An arginine projects from an exposed β-strand of the target, a Streptomyces thioesterase, sharing that face with a threonine and a glutamate. A second strand, a leucine-bearing loop and a helix make up most of the remaining site.

Target sequence: MEPAAEDGQPLTRPRAVTAGPAAAHGPGSGPGKGPRPLDLRAYDVKQVANEAPGVDVADRRLRGSGRARMAEAAEQAAGTDAAEPFAVGITVRGYETDTQGHLNQSVYLQYAEHARWSLLQASGIRQSTMVDRRVGPVTVETTIRYRRELRAGDEVEVSCAFVWGEGKTFRIEQTVRTTDGTVAAEVSAVCGLLDLTERKLLQDPRAAFRDLADQPALLGLADA

Starting 64-residue minibinder: MSRYLEVKFKLDKEEIKRLKKMSFFSLLPFATETAKLFGFDPGEITITFIIDDDDYFFIFRFRN

Folding the sequences together gives this model.
Amino acid sequence: MEPAAEDGQPLTRPRAVTAGPAAAHGPGSGPGKGPRPLDLRAYDVKQVANEAPGVDVADRRLRGSGRARMAEAAEQAAGTDAAEPFAVGITVRGYETDTQGHLNQSVYLQYAEHARWSLLQASGIRQSTMVDRRVGPVTVETTIRYRRELRAGDEVEVSCAFVWGEGKTFRIEQTVRTTDGTVAAEVSAVCGLLDLTERKLLQDPRAAFRDLADQPALLGLADA
Amino acid sequence: MSRYLEVKFKLDKEEIKRLKKMSFFSLLPFATETAKLFGFDPGEITITFIIDDDDYFFIFRFRN
Repeated sequence: MEPAAEDGQPLTRPRAVTAGPAAAHGPGSGPGKGPRPLDLRAYDVKQVANEAPGVDVADRRLRGSGRARMAEAAEQAAGTDAAEPFAVGITVRGYETDTQGHLNQSVYLQYAEHARWSLLQASGIRQSTMVDRRVGPVTVETTIRYRRELRAGDEVEVSCAFVWGEGKTFRIEQTVRTTDGTVAAEVSAVCGLLDLTERKLLQDPRAAFRDLADQPALLGLADA
Repeated sequence: MSRYLEVKFKLDKEEIKRLKKMSFFSLLPFATETAKLFGFDPGEITITFIIDDDDYFFIFRFRN
């Protein structure tokens, strides 16, 4: 799923709606390579010590974003998806590790993105399916929590579940887990589906995904 | 004790154009370096893009 910085959702008030950049890949690009980060200057900095668990001080101004909302949504999804969650297996490759032999932090998110597209493909949605319908997924927020280092040769399963709300955004909740059941990382994303012609988020991404998918149940969209 | 760091960036037109071509996983090294500059070693990283009144913002949030 490609993150994008889009103008389709202007914010007139502080809310958790944002736009993310798109990945840039060319023919012959090596694994894990992408554009280097910008050299940006901070506009505003906030620092809080002794924060109570589960409270995001900055989120008070961005209502509806942050970890507390993501945890609440994930709990609700787990209650509705009691069946086995979709997952893909990945073996860590040596070229994905740093000089200490640990998986690079950014590669955890590459595994997460792979699992998202694997789930979409299993449901019958390829990237070309979306392009033909003039829609594209966008990520407005990503949270990753690192819990364990991984090394070359480690085998993990990356779960992927779509968590539906009632608005223009939905969540994707993912866990990177070793074969012995240890959680190595957790990923939560806030996403939307962009109308590529109008450059606006679709009002009802659930309806759009039902129409796009051959098997919407795999996305947590039971038949009506 | 848990700690929290938030760093917000306001983007100009050139920065928006470049960031539209980047992925979240390629932003993580920049986020990690940003946390280090503030003496913060996070276990949790959140990256958010915000559009507010035609201005574009890019926010890192860090928790230990």

The binder's first strand pairs with target Tyr43 to Val48, and its second with target Val140 to Tyr146, the stretch carrying that arginine, Arg145. All structures and binding outcomes here are computed, not measured. Each round alters the parent, the best design so far.

## Round 1: R3V, M22Q, F49I

Relative to the parent, R3V, M22Q and F49I make the predicted interaction weaker. Binder position 49 loses its backbone hydrogen bond to target Val140, position 22 stops grazing target Leu38, and position 3 remains peripheral. The binder also shifts, and no single change can be blamed.

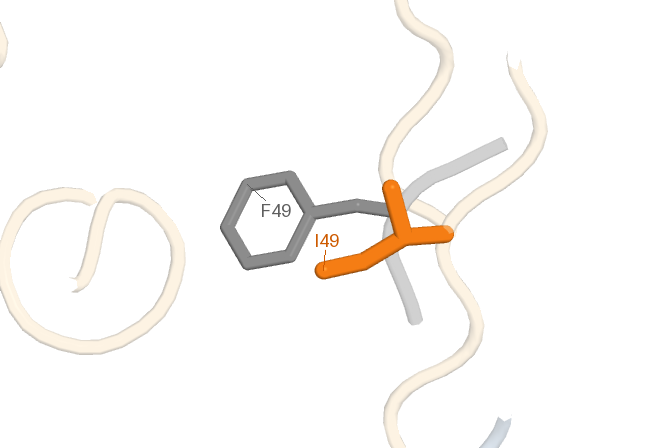
F49I, with the old binder laid onto the new pose, the old side chain gray and the new one orange; target residues, blue in other close-ups, are too distant to draw. These views use one predicted model apiece and draw its polar contacts as dashes; the text counts only contacts that most of the models share.

## Round 2: F25E, I45Q, T48R

For the F25E, I45Q and T48R variant, predicted binding strength shrinks greatly, and no reliable complex emerges. In the parent, Phe25 lies against target Ser106, Leu109 and Gln110, Ile45 pairs with target Ile144, and Thr48 hydrogen-bonds to target Glu141. Making two hydrophobic positions polar while replacing that threonine may disturb too much at once.

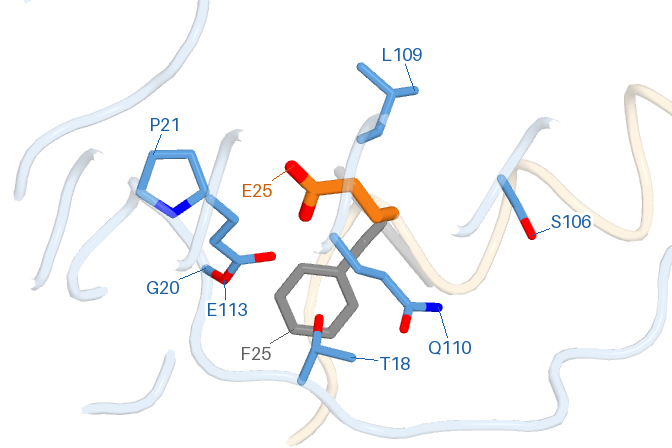
F25E beside target Ser106, Leu109, Gln110 and Glu113.

## Round 3: E44R

With E44R in place, predicted binding falls sharply. The parent's Glu44 rests against target Thr143 and forms a salt bridge with target Arg145, whereas the variant cannot be placed with confidence. The likely cause is a long, positive side chain facing another arginine.

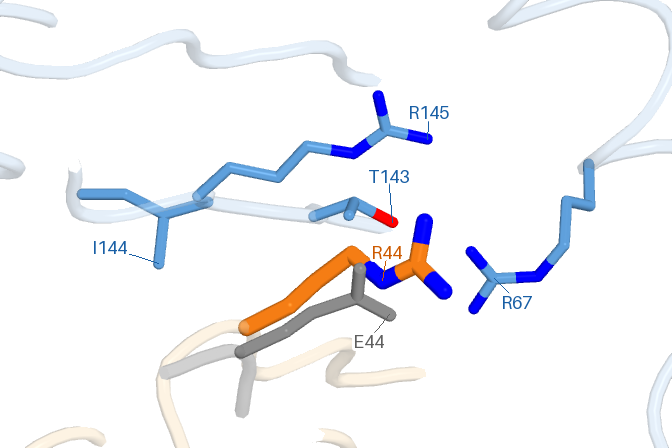
E44R beside target Arg67, Thr143 and Arg145.

## Round 4: E44Q, T48L, R61K

The binder with E44Q, T48L and R61K is predicted to underperform the parent by far, and its placement is uncertain. Its Gln44 lacks the charge that complemented target Arg145. The other changes replace two partners of target Glu141, a hydrogen-bonding threonine and a salt-bridging arginine, so the damage may be shared.

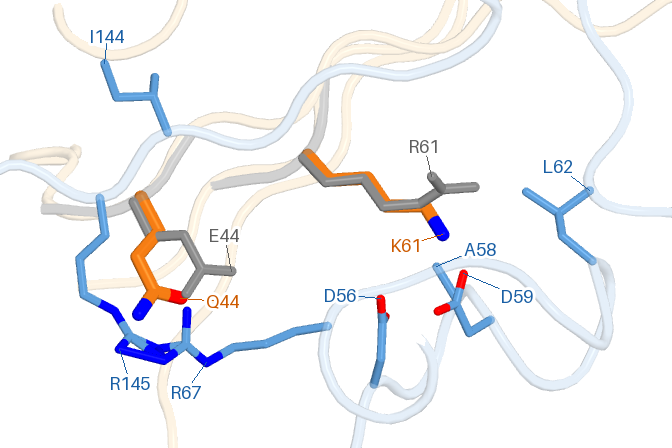
E44Q and R61K, laid onto the parent's pose, near target Asp56, Asp59, Arg67 and Arg145.

## Round 5: F24L, E44D, R61H

What F24L, E44D and R61H do is greatly reduce predicted binding, leaving no dependable pose. Leucine offers less surface than the parent's Phe24, which covers target Thr139, Glu141 and Thr142. Aspartate keeps its charge but may fall short of target Arg145, and a mostly neutral histidine probably cannot sustain the salt bridge to target Glu141.

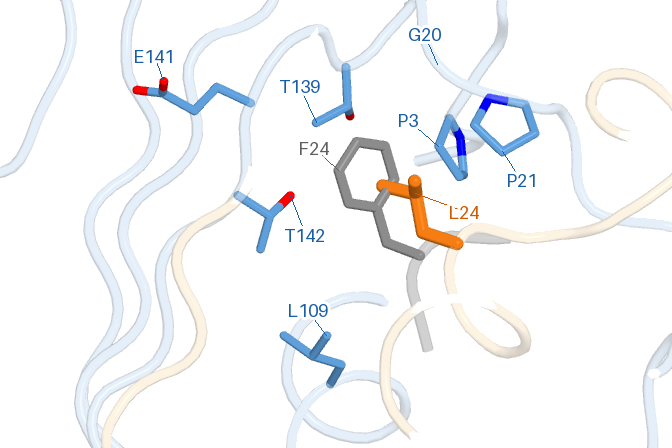
F24L, laid onto the parent's pose, near target Thr139, Glu141 and Thr142.

## Round 6: K17D, F25A, F38Y

K17D, F25A and F38Y bring a gain in predicted affinity, and all are carried forward. Binder Tyr38 keeps its ring against target Val45 and adds a hydrogen bond to the backbone of target Arg15, a plausible but unisolated source of the gain. Binder Ala25 retains only Leu109 among its partners on the target helix, so a large ring appears dispensable there. Binder position 17 has no stable contact before or after.

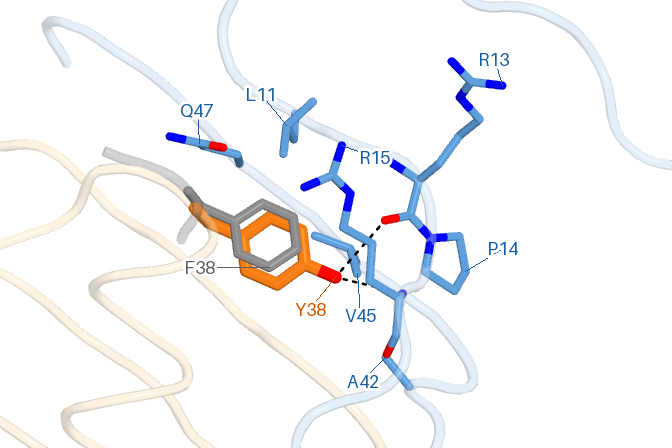
F38Y beside target Arg15 and Val45.

## Round 7: K8F, F9L, F49Y

Relative to the parent, K8F, F9L and F49Y make the modelled interaction far weaker. Binder position 8 keeps its contacts, but Leu9 only skims the target where Phe9 nestled among target Val17, Leu40, Arg41 and Ala42. As the binder moves, its Tyr49 trades pairing with target Val140 for contact with target Ala4. Both losses probably matter.

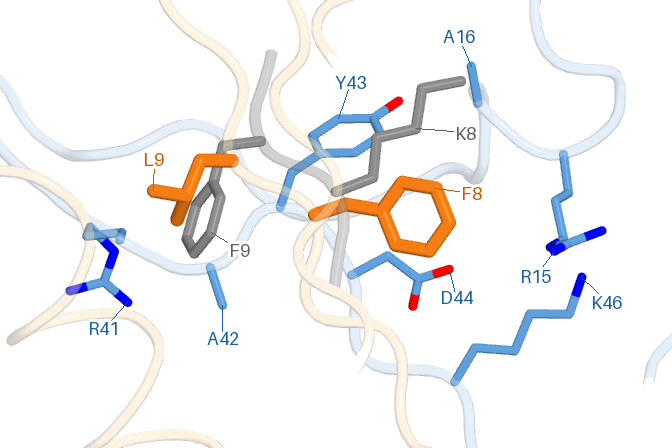
K8F and F9L near target Arg41, Ala42, Tyr43 and Asp44, with the old binder laid onto the new pose.

## Round 8: L27N

For the L27N variant, computed binding strength shrinks markedly. Binder Leu27 merely brushes target Leu38 and Asn27 has no lasting contact, too small a difference to explain the result. Binder Phe9, Arg18 and Phe30 also lose packing, suggesting that asparagine, polar and a poor helix former, unsettles the second helix and its surroundings.

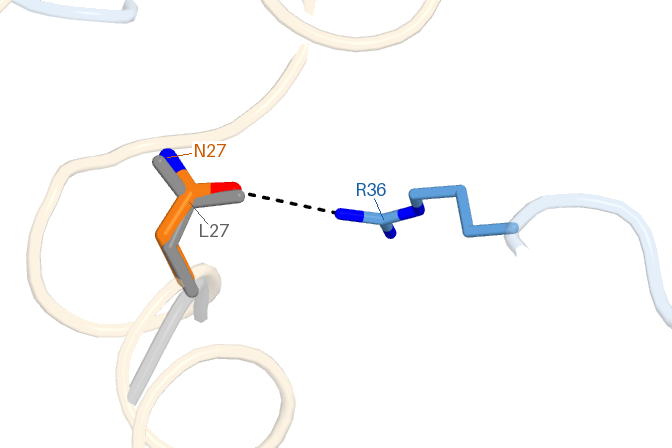
L27N near target Arg36, with the old binder laid onto the new pose.

## Round 9: M1S, F24G, Y38W

With M1S, F24G and Y38W in place, predicted binding falls. Binder Gly24 gives up the ring's packing against target Thr139, Glu141 and Thr142, while Trp38 still meets target Val45 but loses the hydrogen bond to target Arg15. Binder Ser1 loosens from target Asn50, and the pose moves. These effects cannot be separated.

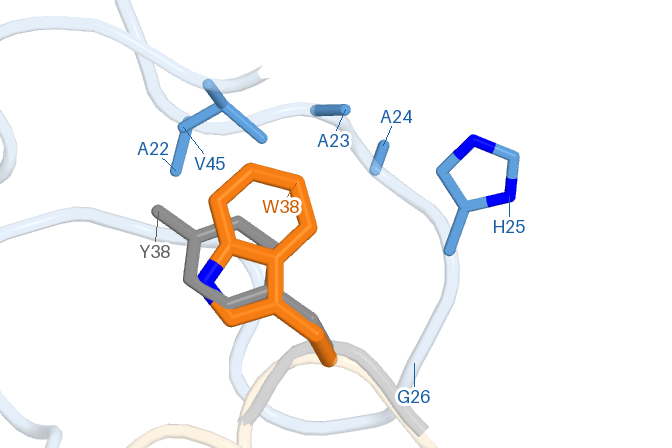
Y38W near target Ala22 to Gly26 and Val45, with the old binder laid onto the new pose.

## Round 10: S26D, L37A, F49I

The binder with S26D, L37A and F49I is predicted to outbind the parent, and replaces it. The contacts do not explain why: binder position 26 stays off the target, Ala37 gives up packing against target Arg15, and Ile49 keeps the backbone bond to target Val140. Isoleucine thus need not break that bond, despite round 1.

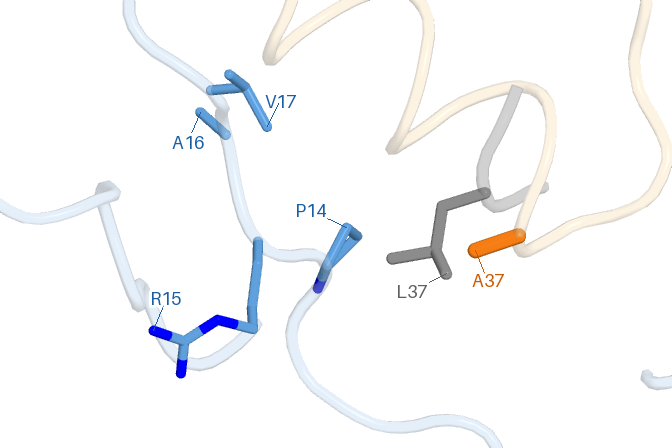
L37A beside target Pro14 to Val17.

## Round 11: T32F

What T32F does is boost predicted binding, and it is carried forward. Binder Thr32 hydrogen-bonds to target Gln105, whereas Phe32 lies against both that glutamine and target Tyr146. Burying a broad aromatic surface apparently outweighs the lost polar contact.

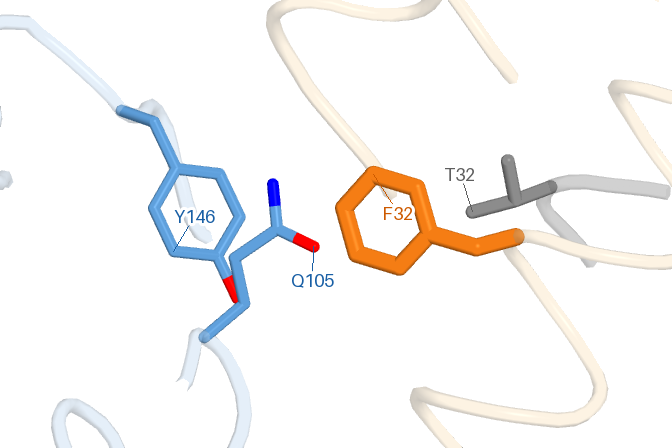
T32F beside target Gln105 and Tyr146.

## Round 12: I45V

I45V leaves predicted affinity near parity, so the parent stays. Either residue pairs with target Ile144 through the backbone. Both are β-branched and suit a strand, which probably makes the missing carbon unimportant.

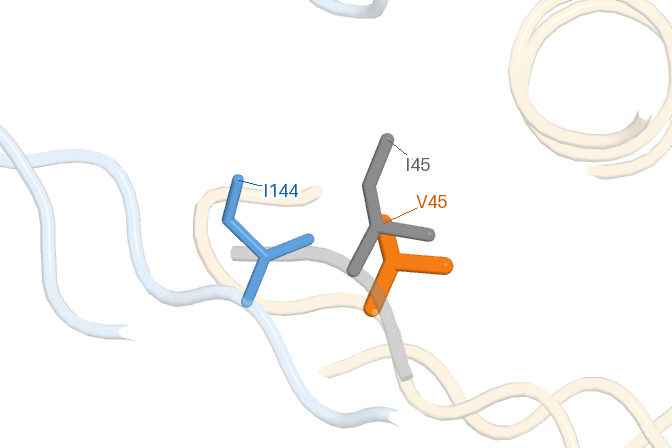
I45V beside target Ile144.

## Round 13: Y4R, F24Q, I45V

Relative to the parent, Y4R, F24Q and I45V make the predicted interaction weaker. Binder Arg4 adds a salt bridge to target Glu51, and binder Gln24 gains a hydrogen bond to target Thr142 but leaves target Glu141. Since I45V alone is neutral, the new polar contacts probably fail to repay the loss of one or both aromatic rings.

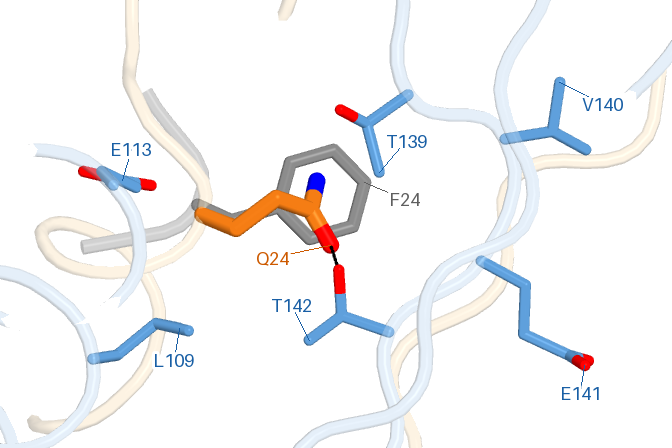
F24Q beside target Thr139, Glu141 and Thr142.

## Round 14: R3E

For the R3E variant, predicted binding strength persists, and the parent is retained. Binder Arg3 makes a backbone hydrogen bond to target Val48, whereas Glu3 only grazes target Gln47 and Val48. Tolerance of a charge reversal suggests a peripheral position.

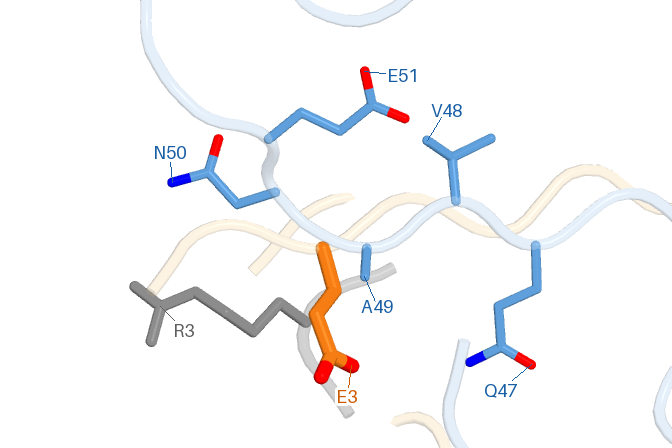
R3E beside target Gln47 to Glu51.

## Round 15: L27M

With L27M in place, predicted binding stays level, and the change is not kept. Like asparagine, methionine loses the faint contact with target Leu38. Their different outcomes suggest that binder position 27 needs a hydrophobic, helix-compatible residue for the binder's own fold.

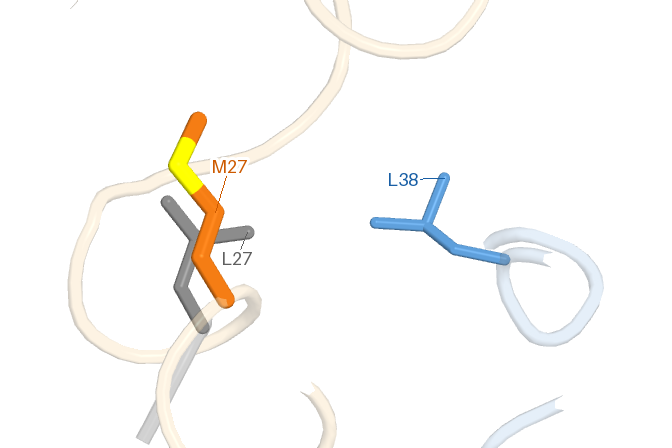
L27M beside target Leu38.

## Round 16: F32L, E44R, I45L

The binder with F32L, E44R and I45L is predicted to fall far short of the parent, with no trustworthy pose. It lacks the ring facing target Tyr146 and the β-branching opposite target Ile144, and again sets a positive charge beside target Arg145. Given round 3, E44R could suffice to explain the loss.

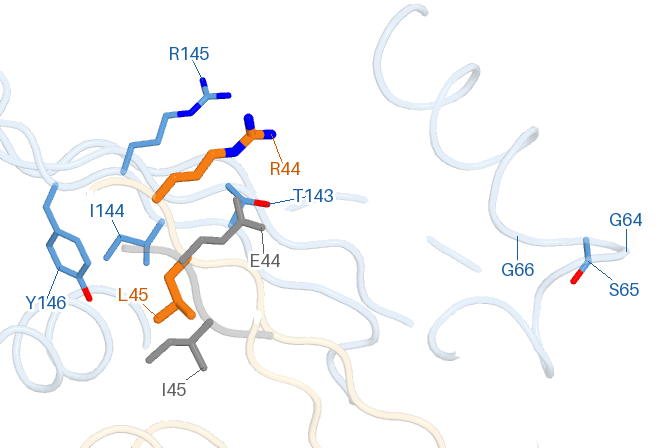
E44R and I45L beside target Thr143 to Tyr146.

## Round 17: F32Q, T34R, T48K

What F32Q, T34R and T48K do is reduce predicted binding, so the parent stands. In a shifted pose, binder Gln32 hydrogen-bonds to target Gln105 but leaves target Tyr146. Binder Arg34 exchanges packing against target Val17 for a hydrogen bond to the backbone of target Leu40. Binder Lys48 touches target Glu141 without threonine's hydrogen bond. Any of these may contribute.

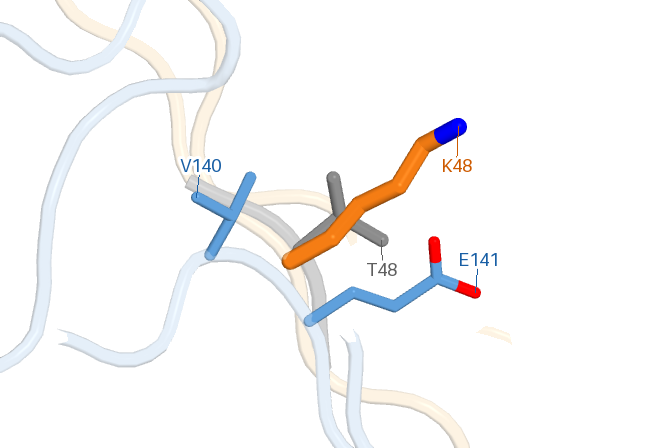
T48K near target Val140 and Glu141, with the old binder laid onto the new pose.

## What the target asks of a binder

The best design comes from round 11 and is predicted to bind far better than the start. It carries K17D, F25A, S26D, T32F, L37A, F38Y and F49I.

Final sequence: MSRYLEVKFKLDKEEIDRLKKMSFADLLPFAFETAKAYGFDPGEITITIIIDDDDYFFIFRFRN

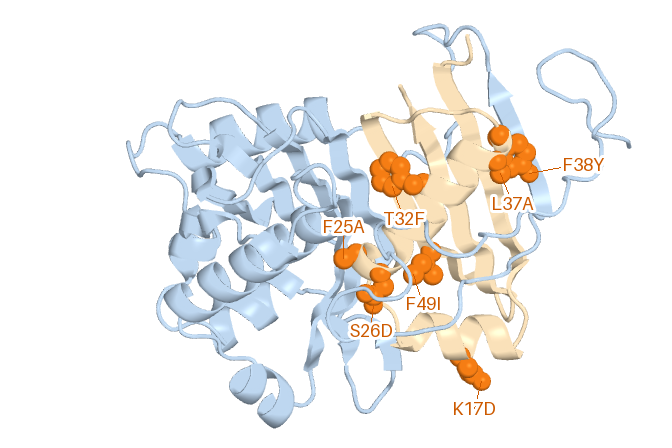
The final complex, with the target pale blue, the binder pale orange and side chains that differ from the start as orange spheres.

The predictions favor a binder that pairs with both target strands, through its residues 3 to 8 and 43 to 49. Along the second, they favor Glu44 facing target Arg145, isoleucine or valine at 45, and Thr48 with nearby Arg61 engaging target Glu141.

They also favor aromatic side chains around this pairing. The clearest case is binder Phe32 against target Gln105 and Tyr146. Combined changes give less direct support to binder Phe9 by target Leu40, Phe24 over target Thr139 and Thr142, and Tyr38 reaching the backbone of target Arg15. Binder position 27 does best with leucine or methionine, while alanine suffices at 25 and 37.

The choices most clearly disfavored in the binder are arginine at 44 and asparagine at 27. Trading its rings at 9, 24 or 32 for smaller or polar side chains also accompanies weaker predicted binding, even where new hydrogen bonds appear.